The target is a DUF4232 domain-containing protein from an uncultured Jatrophihabitans species, and the sequence used may be a single domain of it. The site spans several strands and neighbouring loops, mixing hydrophobic side chains with polar and charged ones. The binder is a nanobody, numbered sequentially along its chain rather than by an antibody scheme.

Target sequence: MSSAAPRSTCTNVTVRVIRGSAAQGIEFAALQFSNAGKKACELYGYPMATLRLQGKQIGTPAQPATTATSAMKLAPGGTAESRLVDYVSCQAPLSDSVRVVVPGSTIHTVRPAQLRACVLRVGKLGQPE

Starting nanobody: DVQLVESGGGLVQPGGSLRLSCAASGDTTGIIVMGWYRQAPGKQRELVATILDDGLSIYADSVKGRFTISRDNAKNTVYLQMNSLRPEDTAVYYCNAIRFRSTGRALDYWGQGTLVTVSS

Folding the sequences together gives this model.
């Protein structure tokens, strides 16, 4: 384990998956993480995102798009966003859901999502666009 | 908005090399993907190579091993090094950039193209 970012301090997080746009064989979705607690907290790291079809994993987990430090402080009700980019260069099957692990945490959920797992990347945490 | 300016095209003999550049200017926030496409006369535009902001690159089979895409994020510039050029590489080469949006359509931008001619 590298001497990396501390564990996330957010313990009450809601996750939304927002189907974004597509262009030129590239599909986007937004993974949004909202602080549902009463105190400010921090998220560290990149989320994990793994596509599923009929209860089974399809493809490999999304890889971080960059090596940059990913961290964001959230006020109560605040939201961080990570872009999930599906680089469609193959004929992978279409998912029915995605399992998302909150950055730097064991908190996870499964949300509806229709994506293809050719080359999946998750982005650094930032403000929702 | 975003403007893309290509340079580096020209006439070259088979087996030769060219290096294309494409600089993005304007509001480049959120440009995740840059790439090169080409269109030969009478053919549809086809992918040559694309590169994500982390350096992950995808190439068309016809150019693998001969072409290399690279990107300088600080300059918002993408490059295509074309080696071992063949007559079938003759085409207008277009730079493309894609801006991610969590709402609405992704915005894609195209340059005006630069002509590459591979001929004796």
């Amino acid at each position: 384990m590298s001497s990396a970012a501390p564990r996330s301090t957010c313990t009450n997080v809601t996750v939304r998956v927002i189907r974004g746009s597509a262009a030129q064989g590239i599909e986007f979705a937004a993974l949004q993480f909202s602080n549902a607690g009463k105190k400010a907290c921090e998220l560290y790291g990149y989320p994990m995102a793994t596509l599923r079809l009929q209860g089974k994993q399809i493809g490999t987990p999304a890889q971080p798009a960059t090596t940059a430090t990913s961290a964001m402080k959230l006020a109560p009700g605040g939201t961080a966003e990570s872009r999930l980019v599906d680089y469609v260069s193959c004929q992978a099957p279409l998912s029915d859901s995605v399992r998302v692990v909150v950055p730097g945490s064991t908190i996870h959920t499964v949300r509806p999502a229709q994506l293809r797992a050719c080359v999946l990347r998750v982005g650094k945490l930032g403000q929702p666009e | 908005d975003v403007q893309l300016v290509e340079s580096g095209g020209g006439l070259v003999q088979p087996g030769g090399s060219l290096r294309l550049s494409c600089a993005a200017s304007g509001d480049t926030t959120g440009i995740i993907v840059m790439g090169w496409y080409r269109q030969a006369p009478g053919k549809q535009r086809e992918l040559v190579a694309t590169i994500l902001d982390d350096g992950l690159s995808i190439y068309a089979d016809s150019v693998k091993g001969r072409f290399t895409i690279s990107r300088d994020n600080a300059k918002n510039t993408v490059y295509l090094q074309m080696n071992s050029l063949r007559p079938e590489d003759t085409a207008v080469y277009y730079c493309n950039a894609i801006r991610f949006r969590s709402t609405g359509r992704a915005l894609d931008y195209w340059g005006q193209g630069t002509l590459v001619t591979v001929s004796s």

Every structure and binding effect here, however believable, is a prediction and has not been measured. Each variant is made from the best design so far, called the reference, and compared with it. Changes are always in the nanobody.

The first variant has tyrosine in place of Leu52 and isoleucine in place of Leu56 in CDR2, with leucine in place of Asn96 and aspartate in place of Gly104 in CDR3. It ranks worse. In the reference, Leu56 rests against the target's Arg121, while the other three only graze the target. The variant has no reliable modelled pose, so the loss cannot be traced to any one change.

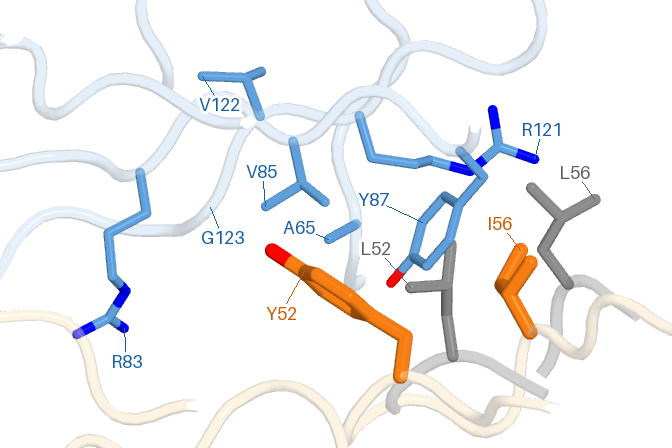
Tyrosine in place of Leu52 and isoleucine in place of Leu56 near the target's Val85, Tyr87 and Arg121, with old side chains gray, new ones orange and target residues blue. These views use one predicted model apiece and draw its polar contacts as dashes; the text follows the consensus of the predictions, so the two can differ.

With aspartate in place of Phe100 in CDR3, computed binding goes down. The phenylalanine lies against the target's Phe28 and Ala29, and the aspartate variant cannot be placed with confidence. A short, charged side chain is probably a poor substitute on this nonpolar patch, since burying a carboxylate means stripping away its water.

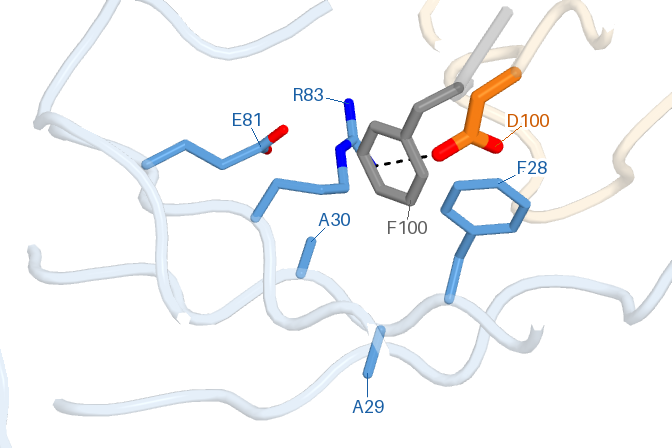
Aspartate in place of Phe100, near the target's Phe28, Ala29 and Arg83.

Phenylalanine in place of Asp53 in CDR2 comes with three CDR3 changes: asparagine in place of Ile98, lysine in place of Arg99 and phenylalanine in place of Thr103. Predicted affinity falls. Of the original residues only Ile98 makes substantial contact, with the target's Ala23, Gln24, Ile26 and Phe28. A polar amide may suit that largely hydrophobic spot badly, but the new pose is uncertain and the change is not isolated.

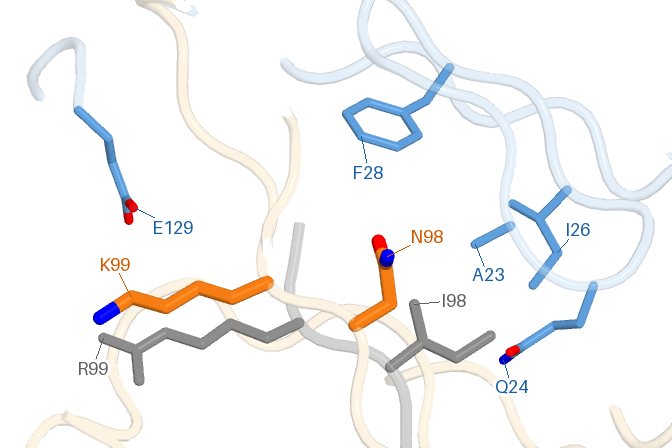
Asparagine in place of Ile98 and lysine in place of Arg99, with the target's Ala23, Gln24, Ile26, Phe28 and Glu129.

A variant with serine in place of each of Thr50 (CDR2), Gly104 and Asp108 (CDR3), plus isoleucine in place of Phe100, ranks about the same, and the reference stays. Position 50 gives up its hydrogen bond and packing with the target's Tyr87, and position 108 its hold on Ala23 and Gln24. Ser104 only brushes the target. Ile100 still meets the target's Phe28, suggesting that another hydrophobic side chain can serve here and that the lost hydrogen bonds are not essential.

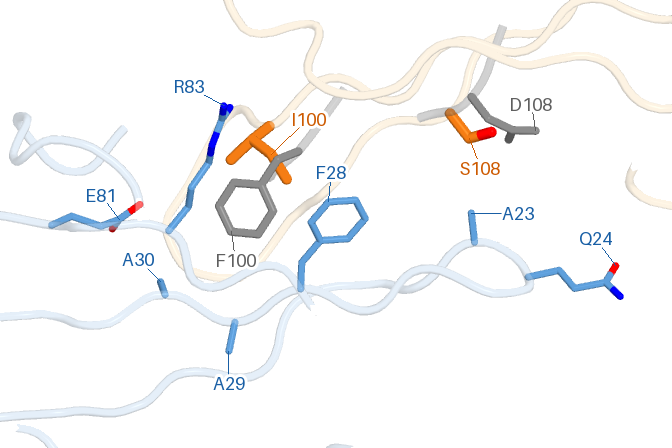
Isoleucine in place of Phe100 and serine in place of Asp108, near the target's Ala23, Gln24, Phe28 and Ala29.

Lysine in place of Phe100, together with alanine in place of Gly104, ranks worse. No dependable pose shows what replaces the ring's contact with the target's Phe28 and Ala29. The result fits a dislike of either charge at position 100, although the alanine, added where glycine skims the target's Ser21, could contribute.

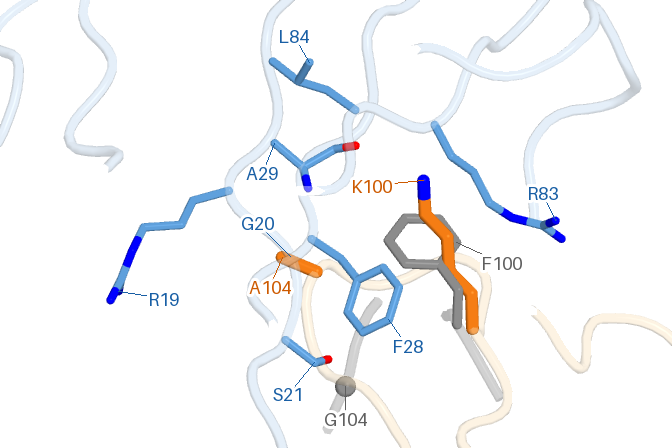
Lysine in place of Phe100 and alanine in place of Gly104, overlaid on the reference pose near the target's Ser21, Phe28 and Ala29.

Computed binding goes down with serine in place of Gly30 in CDR1 and, in CDR3, aspartate in place of Asn96, tryptophan in place of Phe100 and alanine in place of Arg101. Phe100 is the only one of the four firmly engaged in the reference. Tryptophan may be too bulky there, but the variant's position on the target is unresolved, and the other changes could alter loop shape.

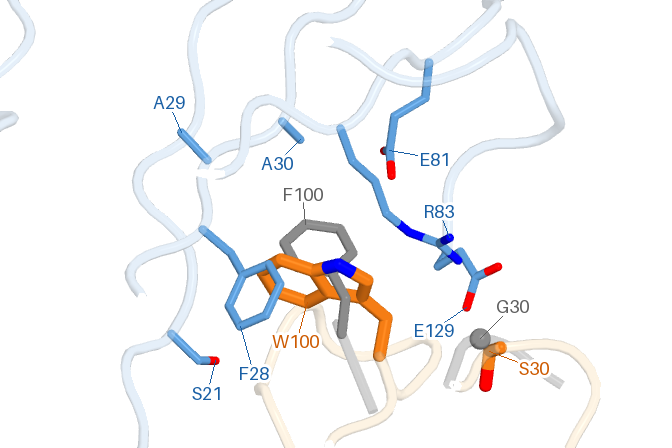
Tryptophan in place of Phe100 and serine in place of Gly30, overlaid on the reference pose with the target's Phe28, Ala29 and Glu129.

Lysine in place of Ser102 in CDR3 leaves predicted affinity about level, and is not kept. The serine hydrogen-bonds to the backbone of the target's Glu129, whereas the lysine hardly reaches that residue and forms no salt bridge. The nanobody's Ile98 also leaves the target's Phe28, and its Ala106 loses a backbone hydrogen bond to Ser21. The contacts do not explain why these losses cost so little.

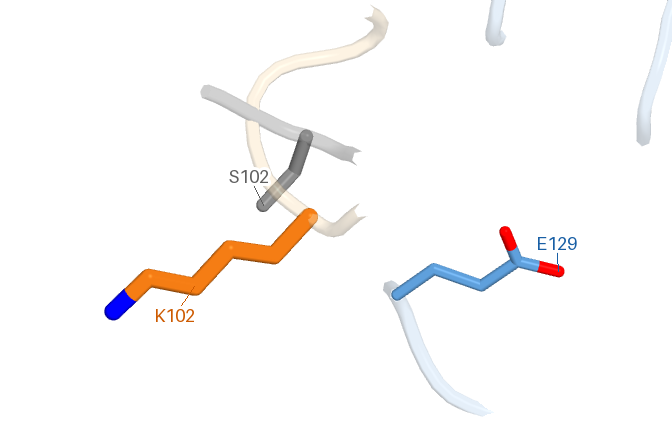
Lysine in place of Ser102 beside the target's Glu129, with the earlier nanobody overlaid on the new pose.

With glutamate in place of Leu52, the ranking is essentially unchanged. The leucine only grazes the target's Val85 and Tyr87. The glutamate forms a salt bridge with Arg83 and both packs against and hydrogen-bonds to Tyr87, while the nanobody's framework Tyr37 reaches the target's Gln24. The cost of desolvating the charge may cancel these gains. The starting design remains the reference.

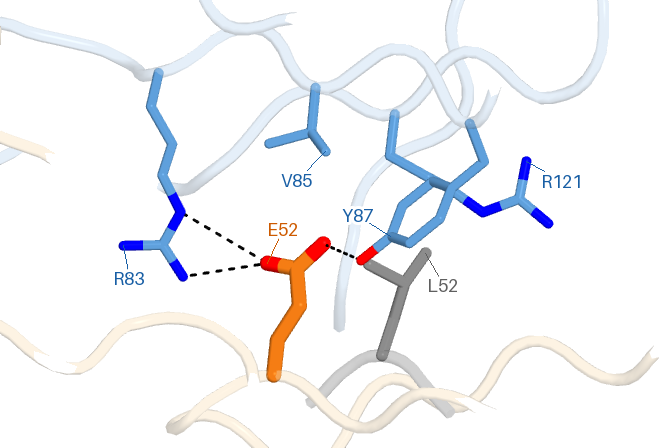
Glutamate in place of Leu52, among the target's Arg83, Val85 and Tyr87.

Threonine in place of Ser102 and tryptophan in place of Asp108 make predicted affinity fall. The original residues hydrogen-bond to the target's Glu129 backbone and Gln24, respectively, and the variant finds no convincing pose. Both bonds have been lost before without a clear penalty, so added bulk or branching is a likelier cause.

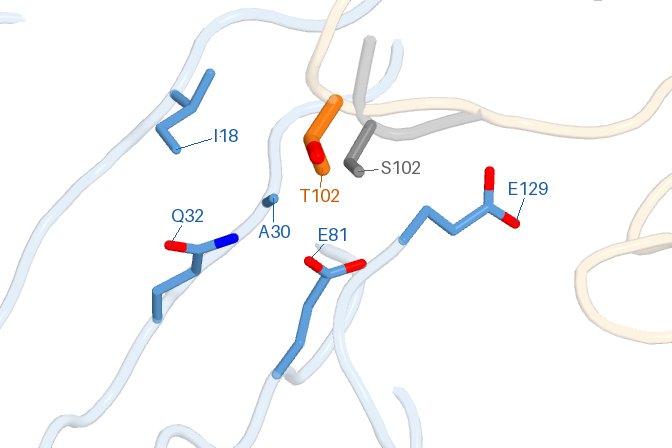
Threonine in place of Ser102, near the target's Gln32, Glu81 and Glu129.

With phenylalanine in place of Gly55 in CDR2, the variant ranks far better and becomes the reference. Glycine has no lasting contact, but the ring lies against Thr66 in a target loop, presumably covering surface that was unused. Distant contacts appear too: the nanobody's Gly30 backbone hydrogen-bonds to the target's Glu129, Tyr37 meets Gln24, and Phe100 meets Gly20. This single change may therefore help seat the whole nanobody.

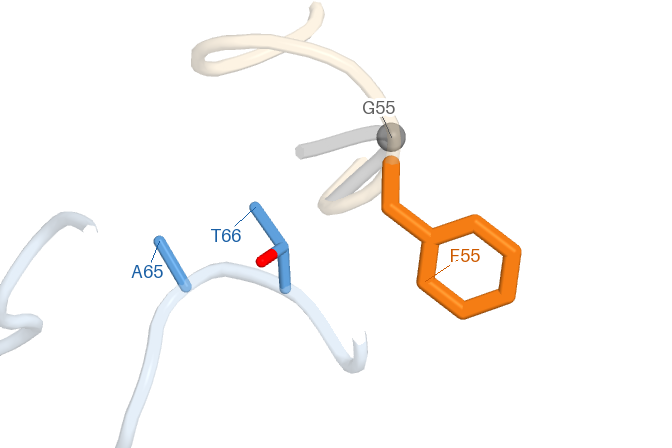
Phenylalanine in place of Gly55 by the target's Ala65 and Thr66, with the earlier nanobody overlaid on the new pose.

Isoleucine in place of Leu52 brings computed binding down. In the new reference, the leucine sits among the target's Ala65, Val85, Tyr87 and Arg121, and isoleucine keeps only Val85. The nanobody's Leu56 gains the target's Val119, but Phe100 loses Gly20 and a backbone hydrogen bond to Arg83, and Ser102 loses its backbone pairing with Glu129. Branching closer to the backbone seems to fit this arrangement less well.

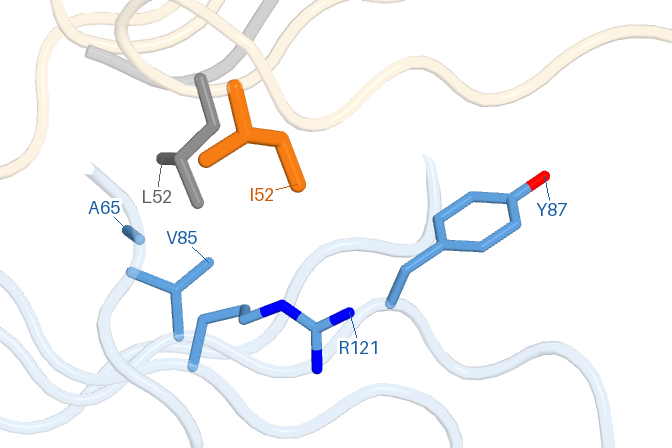
Isoleucine in place of Leu52, among the target's Ala65, Val85, Tyr87 and Arg121.

The next variant has isoleucine in place of Gly30 and threonine in place of Ile32 in CDR1, arginine in place of Leu52 and histidine in place of Ser102. It ranks far worse, with no trustworthy pose. All four original residues touch the target: Gly30 bonds to Glu129, Ile32 lies on Phe28 and Arg83, Leu52 adjoins Arg121, and Ser102 hydrogen-bonds to Glu81 and Glu129. Charge repulsion at position 52 and crowding at 102 are possible causes, neither tested alone.

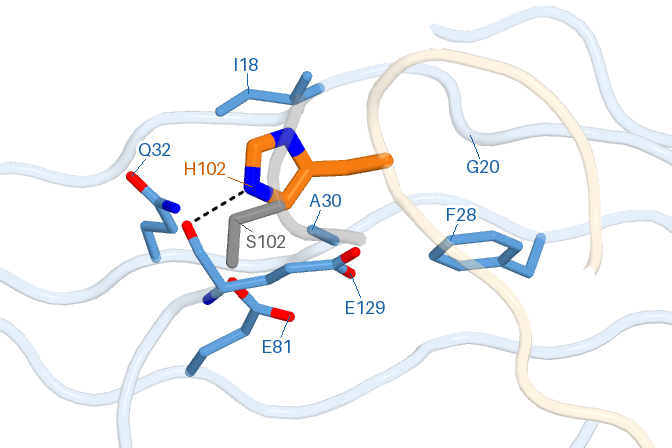
Histidine in place of Ser102, near the target's Gln32, Glu81 and Glu129.

Predicted affinity rises with arginine in place of Ile31 in CDR1 and leucine in place of Arg101, and both are carried forward. Ile31 has no stable contact, whereas Arg31 lies against the target's Arg83 despite their like charges. Position 101 remains peripheral. In CDR2, Asp53 now packs against the target's Ala65 and Arg121 and forms a salt bridge with the latter, while Gly30 and Ile32 lose their contacts. The gain may come from this rearrangement, and neither change can be credited alone.

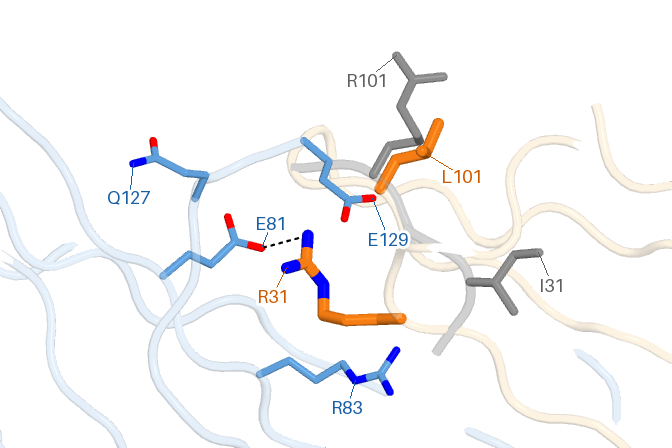
Arginine in place of Ile31 and leucine in place of Arg101, with the target's Arg83, Gln127 and Glu129.

On this reference, isoleucine in place of Leu52 ranks worse. The leucine now touches the target's Ile26 and Arg121, and the isoleucine trades both for Tyr87. The nanobody's Gly30 regains its backbone bond to the target's Glu129, apparently without making up the difference.

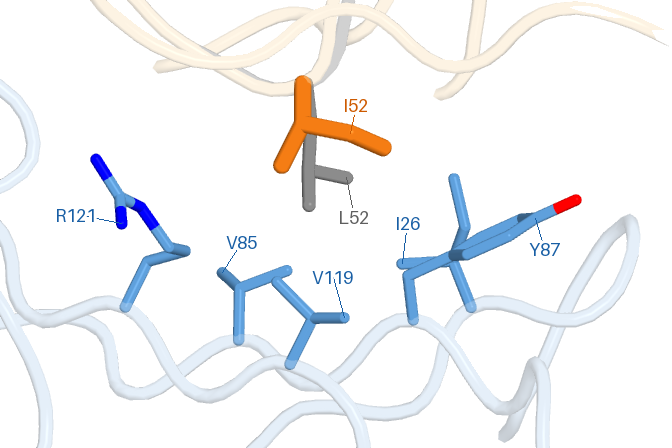
Isoleucine in place of Leu52, near the target's Ile26, Tyr87 and Arg121.

Asparagine in place of Thr28 and leucine in place of Ile32 in CDR1 are combined with isoleucine in place of Leu52 and glutamate in place of Asp54 in CDR2. Computed binding goes up, and all four enter the reference. Glu54 keeps the aspartate's backbone pairing with the target's Ala65 and contact with Thr66, and its longer side chain also reaches Thr67, adding packing and hydrogen bonds. Ile52 retains only the target's Ile26, while Asn28 and Leu32 make little or no contact. Elsewhere, Arg31 gains a bond to the target's Gln127 backbone, and Ser102 loses packing against Glu129. Glu54 is the likeliest contributor, though not isolated; Ile52, unfavorable alone, may simply be tolerated here.

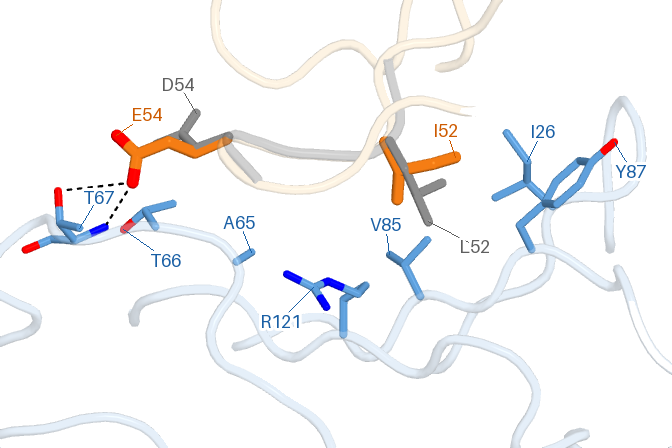
Glutamate in place of Asp54 and isoleucine in place of Leu52, with the target's Ile26, Ala65, Thr66 and Thr67.

With tryptophan in place of both Glu54 and Phe100, valine in place of Ile98 and arginine in place of Ser102, predicted affinity falls sharply. In the reference, Glu54 holds the target's Thr66 and Thr67, Ile98 covers Ala23 and Gln24, Phe100 sits among Ile26, Phe28 and Arg83, and Ser102 bonds to Glu81 and Glu129. Three of these become much larger, which could overcrowd the interface, but no reliable pose confirms it.

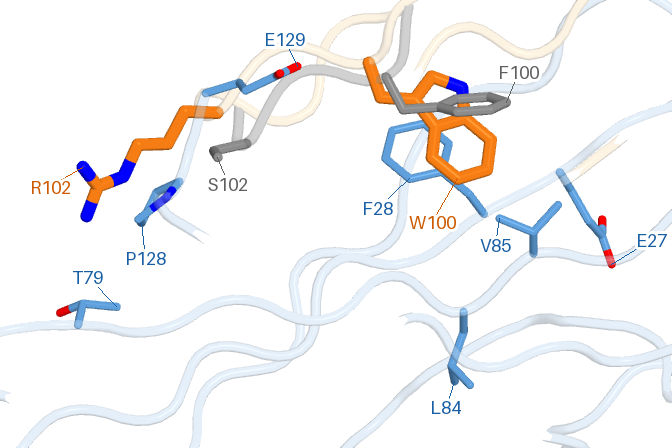
Tryptophan in place of Phe100 and arginine in place of Ser102, overlaid on the reference pose near the target's Phe28, Pro128 and Glu129.

The best design overall carries Asn28, Arg31, Leu32, Ile52, Glu54, Phe55 and Leu101. It ranks far better than the starting nanobody, and its interface is predicted with confidence.

Final nanobody: DVQLVESGGGLVQPGGSLRLSCAASGDNTGRLVMGWYRQAPGKQRELVATIIDEFLSIYADSVKGRFTISRDNAKNTVYLQMNSLRPEDTAVYYCNAIRFLSTGRALDYWGQGTLVTVSS

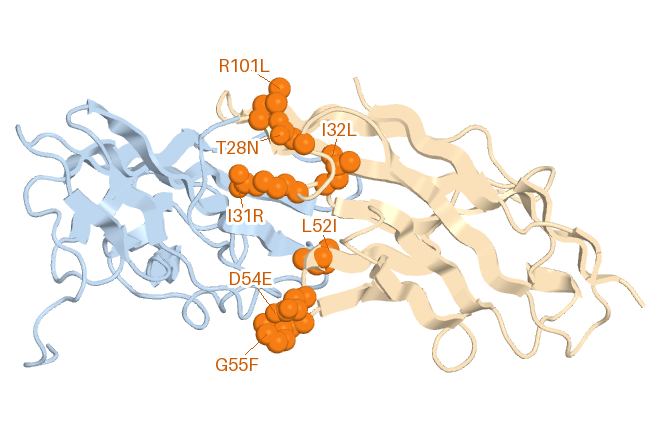
The final complex, with the target pale blue, the nanobody pale orange and side chains that differ from the start as orange spheres.

The predictions favor a binder whose CDR2 grips the target loop from Ala65 to Thr67. Phenylalanine at 55 has the clearest support. Beside it, the best design uses glutamate at 54 to hydrogen-bond with the target's Thr67, aspartate at 53 to pair with Arg121, and hydrophobic residues at 56 and 58 against Val119 and Tyr87. At 52, leucine outranks isoleucine when nothing else changes.

In CDR3, the predictions favor a hydrophobic residue at 100, preferably the original phenylalanine, against the target's Ile26 and Phe28. They also support keeping isoleucine at 98 over Ala23 and Gln24, and serine at 102 by Glu81 and Glu129, though the evidence there comes mostly from combined changes. Charge at 100 is the main thing to avoid. Tryptophan at 54, 100 or 108 appears only in combinations that rank worse, and an added salt bridge does not by itself guarantee higher predicted affinity.